Student: What surface does this nanobody cover on its target, a Treponema glyoxylase of beta-lactamase superfamily II?

Target: MKNILTGPFQVNTWIIPLAENKVLVVDPAACSYIRDTLKIVSYLTEASLEPAGFLLTHGHFDHITGTAVVKERWQNVKLVCHEDDCFMIGKNAASAQAAELSMMGLSGLGAALEGLPDADVCVKGGETLDSVLGGNMFSAAVNKALSQWKIIHTPGHSPGSVCYYNAAEKLLVSGDTVFYHSYGRTDLPGGSDAQIVKSLSMLAKTLPPDTLVYPGHDYFGFALGDNF

Starting nanobody: QVQLVESGGGLVQAGGSLRLSCGASGTTENLKKMGWYRQASGKQRELVASITIEGTTNYADSVKGRFTISRDNAKNTVYLQMNSLKPEDTAVYYCKAEQNLGYRVPIYWGQGTQVTVSS

Predicted complex (target, then binder):
Amino acid sequence: MKNILTGPFQVNTWIIPLAENKVLVVDPAACSYIRDTLKIVSYLTEASLEPAGFLLTHGHFDHITGTAVVKERWQNVKLVCHEDDCFMIGKNAASAQAAELSMMGLSGLGAALEGLPDADVCVKGGETLDSVLGGNMFSAAVNKALSQWKIIHTPGHSPGSVCYYNAAEKLLVSGDTVFYHSYGRTDLPGGSDAQIVKSLSMLAKTLPPDTLVYPGHDYFGFALGDNF
Amino acid sequence: QVQLVESGGGLVQAGGSLRLSCGASGTTENLKKMGWYRQASGKQRELVASITIEGTTNYADSVKGRFTISRDNAKNTVYLQMNSLKPEDTAVYYCKAEQNLGYRVPIYWGQGTQVTVSS
């Protein structure tokens, strides 16, 4: 897994290797506001890597600001978001998130949310990535690698927060649900303390404690079991 | 950073009472939730009681009606009044705090205080 810091809040954009030169790109946040618009595109192009999917962990503004540039470059690659967050991304992102930006004193970021693409697929949780992204356009090896990734609905930080989980590799891409010795705030619109408690409990009870966590911000690669 | 220090543990006979205290120090702004967990020997740590900065409480079923959680927001201190104690209440009791720091909510634990209830 490759970490690229992008966007105004230095999101951990994850580049997940599949088979061959295919990768997943999680939370593409590079944007004009911080002048890093081409950071993801340049990295992939220079490394001769091709995206097989653009994955959102959730729809909050700081994780989505780079979706237009990556979709412009790779028009046939699907953008994936959980159905409960699809309302806050895409064409309506600036209006849907204006209240959060105002609460945080960040109304100047509104322009970076204009002209963003809608999700190509709105998922429910429980899918494997081959069922969402896979097909005849990819080799059997790429489709096999996609099948090892599962979408886990983990609401609380946002209503459509998800984690991407690979059981074979014991990897959890947690977005803003699980951080090192902390969890994502629940006081923004659509957040819920009751839901985050249930989501964190479910992850702790169902995933191996040696699962390595790769969050949307800050420190990563820590074990799930000793985190809380 | 926040440091939590528990006190008030000890040995008590069944039917007795103890009052636990947990004081928070350091950068203690926005402690949105504080609470008590316990861990008996050989068992998993479990919630006993929690209380939000607004005063909303949550109790484990095994302690409802016997234990009362309260909080002094000015002192950043949480209390657990434990009445009608039973031998099965014997455990190390840990204080937990959750702090709202913008995009994330850090979690802090105390070192624990032993409660032993003799029959």

Tutor: It covers a short strand, target Ser182 to Gly184, and the aromatic and charged residues around it, mostly using CDR3. Numbering is sequential along each chain, with no antibody scheme. All structures and binding effects here are computed, not measured. Each variant is compared with the template, the best design so far.

Student: What does leucine in place of Ile107 do? This CDR3 residue pairs backbones with target His181 and rests against Tyr183 and Phe228.

Tutor: It is predicted to be harmful. No reliable binding pose emerges, so the cause is uncertain, but isoleucine's branching may fit this aromatic patch better.

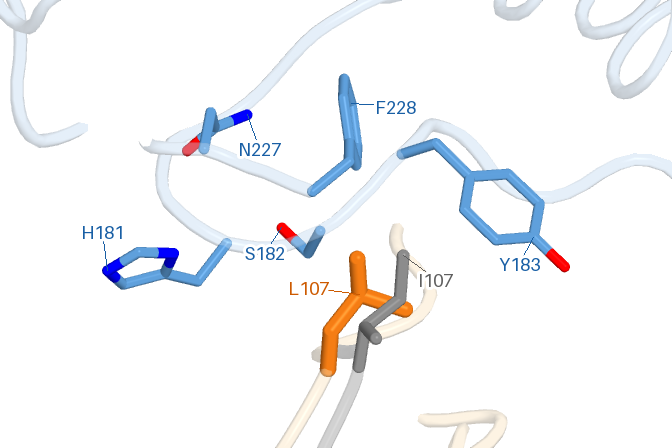
Leucine (orange) in place of Ile107 (gray), with target His181, Tyr183 and Phe228 in blue. In every panel, a dashed line is a polar contact in that particular model; only those that persist from model to model count as bonds in the text.

Student: And lysine in place of CDR3's Arg104, which lies against target Phe179 and forms a salt bridge with Asp218?

Tutor: That is expected to enhance affinity, and it becomes the template. Lysine keeps both interactions, so the contacts don't explain the gain.

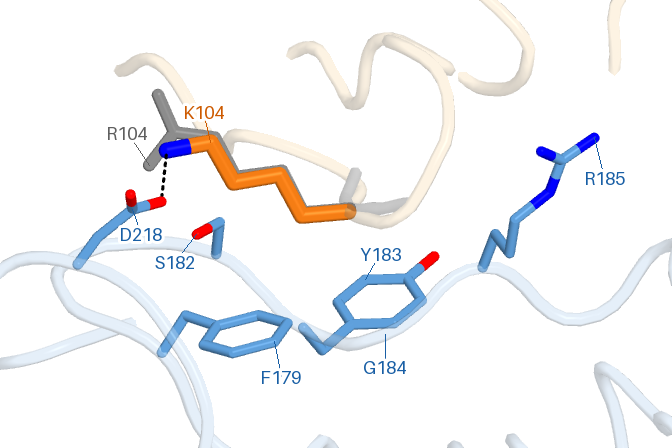
Lysine in place of Arg104, with target Phe179 and Asp218.

Student: Next door, Val105 meets target Tyr183 through backbone pairing and packing. What about isoleucine in its place?

Tutor: The variant is less likely to bind, by the model. Isoleucine keeps those contacts and reaches target Arg185, but binder Tyr103 stops packing against target Phe179 and His217. The extra bulk may shift the loop.

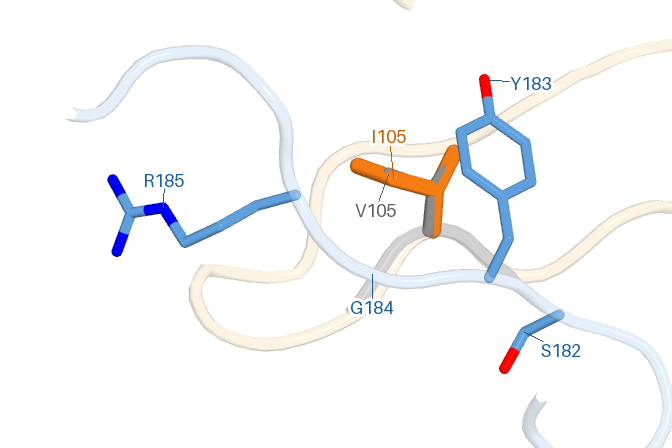
Isoleucine in place of Val105, with target Tyr183 and Arg185.

Student: How does methionine fare in place of Glu98, which sits early in CDR3, touching and hydrogen-bonding to target Tyr183?

Tutor: It is predicted to destabilize the complex greatly, and the nanobody cannot be placed with confidence. Methionine is a poor hydrogen-bond acceptor, so the polar link to the tyrosine probably matters.

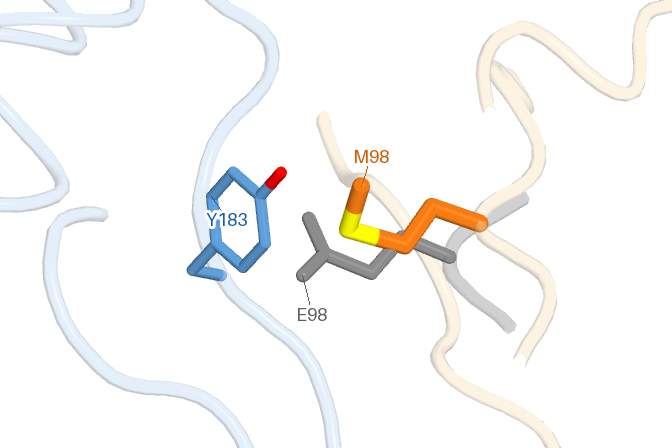
Methionine in place of Glu98, with target Tyr183.

Student: What about leucine in place of Ile107 now that the template has Lys104? Here isoleucine contacts target Ser182 as well as His181, Tyr183 and Phe228.

Tutor: The replacement is predicted to be very harmful, again without a dependable pose. Since the two side chains are isomers, this site seems to care about shape as well as hydrophobicity.

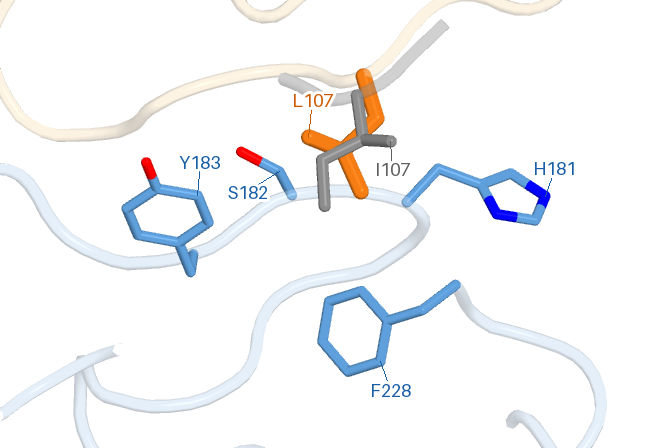
Leucine in place of Ile107, with target His181, Ser182, Tyr183 and Phe228.

Student: And threonine in place of Val105, against target Tyr183?

Tutor: That is expected to reduce affinity sharply, and no convincing pose remains. Threonine has nearly valine's shape, but its hydroxyl may be costly to bury beside the ring.

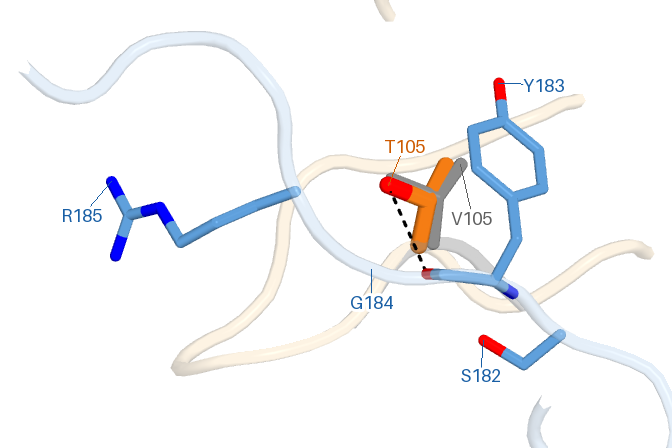
Threonine in place of Val105, with target Ser182 and Tyr183.

Student: CDR3's Tyr103 leans on target Phe179 and His217, pairs backbones with Arg185 and hydrogen-bonds to Asp218. What does arginine in its place do?

Tutor: It is predicted to be harmless but no improvement, so tyrosine stays. Arginine keeps the backbone pairing and His217 packing, adds a hydrogen bond to His217 and forms a salt bridge with Asp218. These may offset losing Phe179.

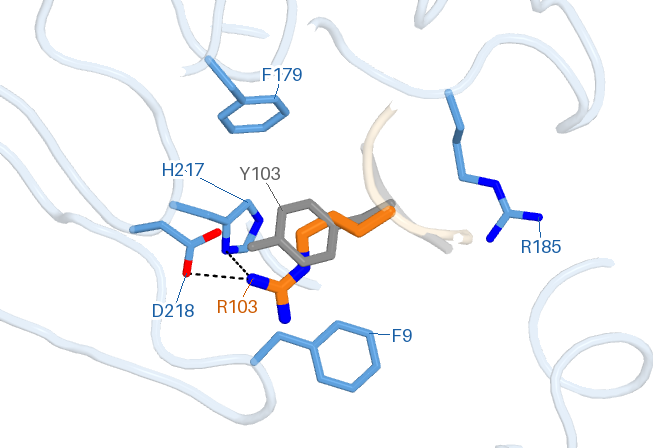
Arginine in place of Tyr103, with target Phe179, His217 and Asp218.

Student: Its neighbour Gly102 only makes a backbone hydrogen bond to target Arg185. What about leucine in its place?

Tutor: This is predicted to stabilize the complex, and Leu102 joins the template. It keeps that bond and reaches target Phe9 and Met104, probably gaining by covering nonpolar surface that glycine cannot. Binder Val105 also gains a backbone hydrogen bond to target Ser182 and packing with Arg185, while binder Pro106 leaves Ser182.

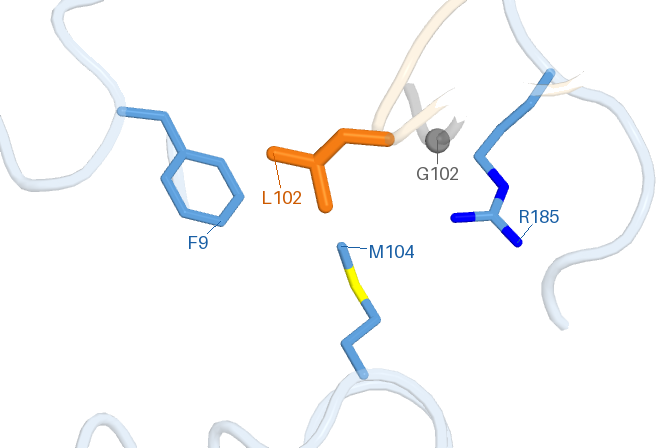
Leucine in place of Gly102, with target Phe9, Met104 and Arg185.

Student: In CDR1, Lys32 hydrogen-bonds to target Tyr183 and Thr186 and forms a salt bridge with Asp193. What happens with proline in its place?

Tutor: Binding becomes far less likely, by the model, with no trustworthy pose. Proline's side chain can make none of those bonds, and its ring may also distort the loop.

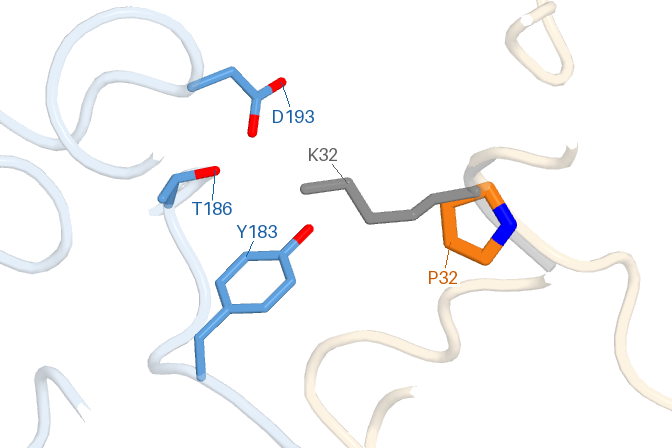
Proline in place of Lys32, laid onto the template's pose, with target Tyr183, Thr186 and Asp193.

Student: Suppose CDR3 has methionine in place of Leu101, arginine in place of Tyr103 and leucine in place of Lys104. Leu101 grazes target Arg185, and the other two both contact Phe179 and Asp218.

Tutor: Together they are predicted to be very harmful. Met101 still grazes Arg185, and Arg103 pairs with Asp218 but leaves Phe179. Leu104 keeps Phe179 without the salt bridge. Binder Leu102 loses target Phe9 and Met104, and binder Val105 its bond to Ser182. These losses may add up, but no single replacement can be blamed.

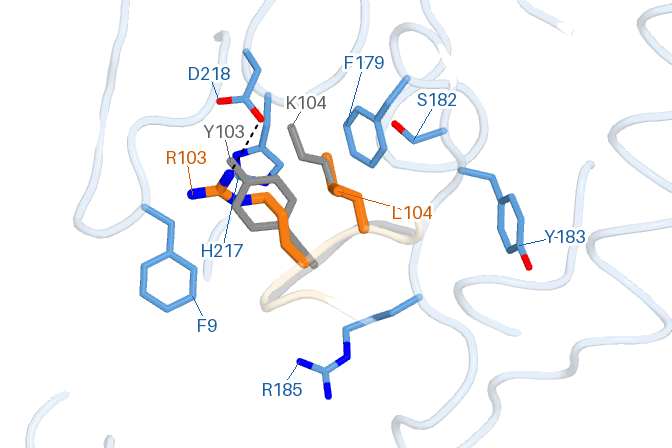
Arginine in place of Tyr103 and leucine in place of Lys104, with target Phe179, His217 and Asp218.

Student: What about just serine in place of Tyr103, which contacts target Phe179, Arg185, His217 and Asp218?

Tutor: Affinity is expected to fall steeply, and the pose is unresolved. Serine has a hydroxyl but is probably too short to reach Asp218 or fill the ring's space.

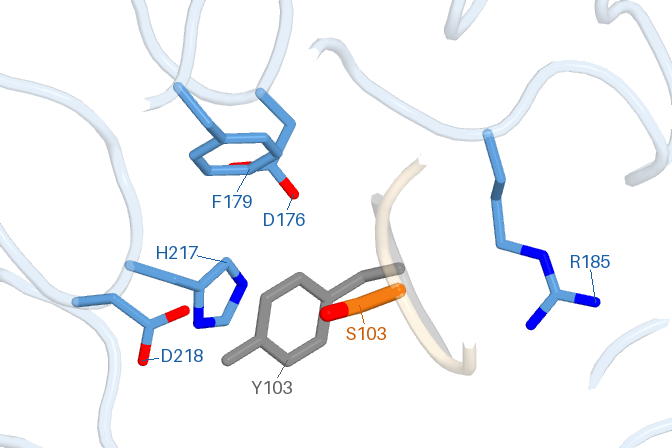
Serine in place of Tyr103, with target Phe179, His217 and Asp218.

Student: And glycine in place of both Leu101 and Tyr103, with asparagine in place of Lys104? That stretch faces the same target residues.

Tutor: The combination is predicted to destabilize the complex severely. Gly101 has no lasting contact, Gly103 keeps only its backbone pairing, and Asn104 holds Phe179 but trades Asp218 for a hydrogen bond to target Ser182. Binder Ile107 gains packing with target His181, yet binder Lys32, Asn100 and Leu102 lose target Thr186, Asp187 and Phe9, respectively. A smaller, floppier set of residues may seat poorly.

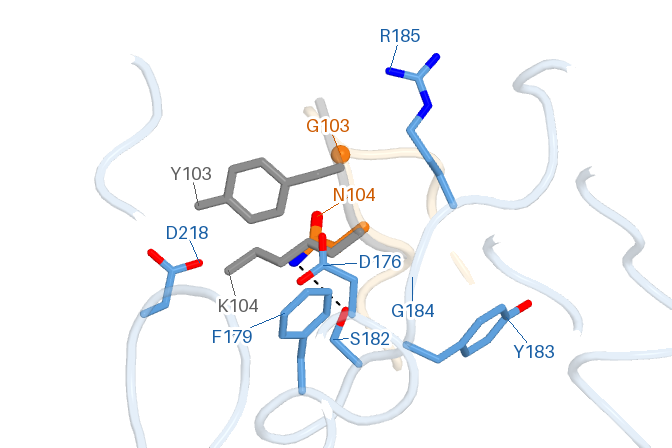
Glycine in place of Tyr103 and asparagine in place of Lys104, with target Phe179, Ser182 and Asp218.

Student: How about histidine in place of Tyr103, whose side chain lies among target Phe179, His217 and Asp218?

Tutor: It is expected to reduce affinity. Histidine keeps His217 and the backbone pairing and touches target Phe9, but loses Phe179 and Asp218. A ring apparently isn't enough without the reach.

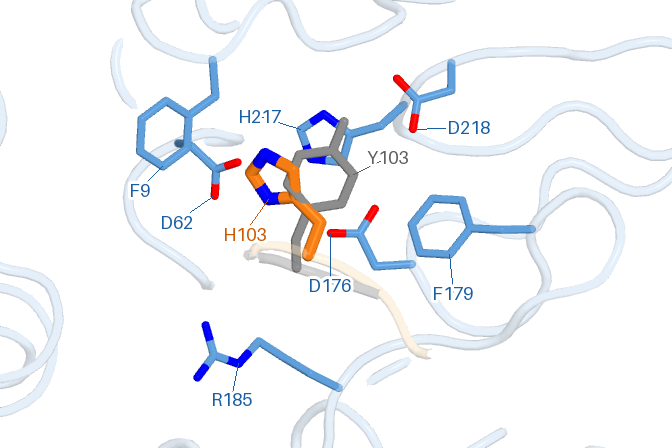
Histidine in place of Tyr103, with target Phe9, His217 and Asp218.

Student: Consider valine in place of Lys32, tryptophan in place of Leu102 and asparagine in place of Lys104. The lysines pair with target Asp193 and Asp218, and the leucine covers target Phe9 and Met104.

Tutor: That variant is much less likely to bind, by the model, and has no credible pose. Removing the charges or crowding the nonpolar patch could be responsible, but the effects can't be separated.

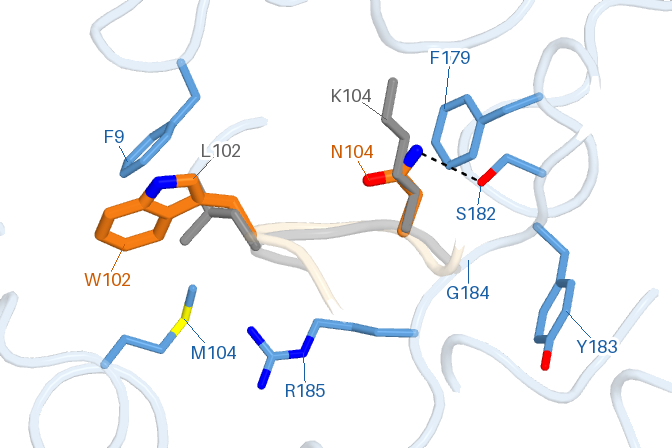
Tryptophan in place of Leu102 and asparagine in place of Lys104, with target Phe9, Met104 and Phe179.

Student: What of glutamine in place of Leu102, tryptophan in place of Val105 and lysine in place of Ile107? The leucine covers that same patch, and the others rest on target Tyr183.

Tutor: The set is predicted to be highly harmful. With no reliable pose, I can only infer that polar side chains on nonpolar surfaces, or bulk beside the strand, fit badly.

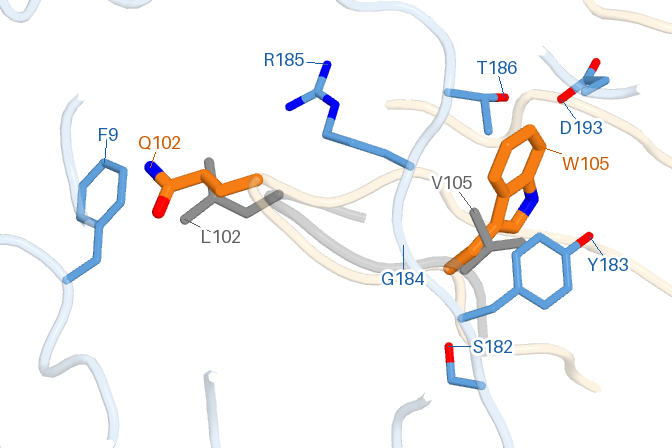
Glutamine in place of Leu102 and tryptophan in place of Val105, with target Phe9, Tyr183 and Arg185.

Student: And arginine in place of CDR1's Lys33, lysine in place of CDR2's Ile53 and leucine in place of CDR3's Asn100? Only Asn100 has a consistent contact, a hydrogen bond to target Asp187.

Tutor: They are predicted to be helpful, and all three enter the template. Arg33 forms a salt bridge with target Asp193, Leu100 lies against Arg185 and Asp187, and Lys53 makes no lasting contact. The added charge pairing and packing may both contribute, though neither is isolated.

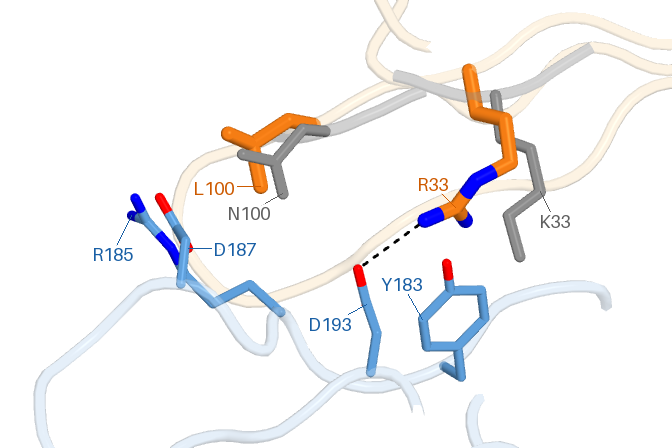
Arginine in place of Lys33 and leucine in place of Asn100, with target Arg185, Asp187 and Asp193.

Student: What does threonine do in place of Tyr103, which still contacts target Phe179, Arg185, His217 and Asp218?

Tutor: It is expected to reduce affinity greatly. Threonine touches only target Phe9, losing even the backbone pairing, although binder Arg33 gains a hydrogen bond to target Tyr183. Again, a short side chain seems unable to anchor this position.

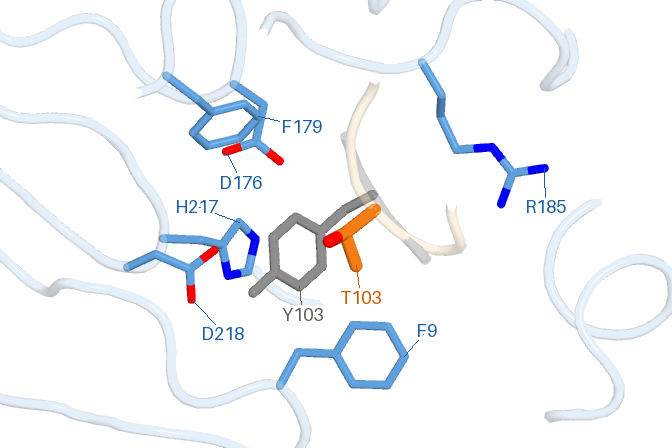
Threonine in place of Tyr103, with target Phe9, Arg185 and Asp218.

Student: Which design comes out best overall?

Tutor: The one carrying Arg33, Lys53, Leu100, Leu102 and Lys104. By the model, it is far more likely to bind than the starting nanobody, with moderate confidence in its interface.

Its sequence: QVQLVESGGGLVQAGGSLRLSCGASGTTENLKRMGWYRQASGKQRELVASITKEGTTNYADSVKGRFTISRDNAKNTVYLQMNSLKPEDTAVYYCKAEQLLLYKVPIYWGQGTQVTVSS

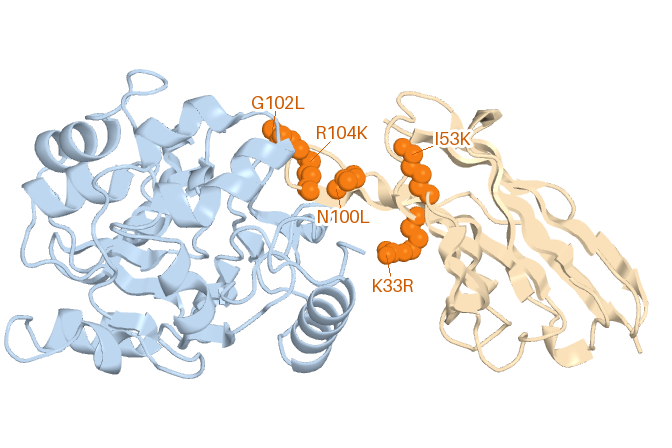
The final complex, with the target pale blue, the binder pale orange and the side chains that differ from the start as orange spheres.

Student: So what does this target want from a binder?

Tutor: The predictions favor a CDR3 whose positions 103, 105 and 107 pair backbones with target Arg185, Tyr183 and His181. Binder position 103 suits a long side chain that bonds to target Asp218: tyrosine, or arginine, which is comparable as a lone replacement. Binder Val105, Ile107 and Glu98 fit around target Tyr183, and binder Leu102 covers target Phe9 and Met104.

They also favor positive charges facing the target's aspartates, with binder Lys104 at Asp218 and Lys32 at Asp193. Binder Arg33 and Leu100 are supported only as a set with Lys53.

They argue against shortening position 103, removing the polar side chains at 32 and 98, and altering Val105 or Ile107, where even close chemical relatives are predicted to weaken binding.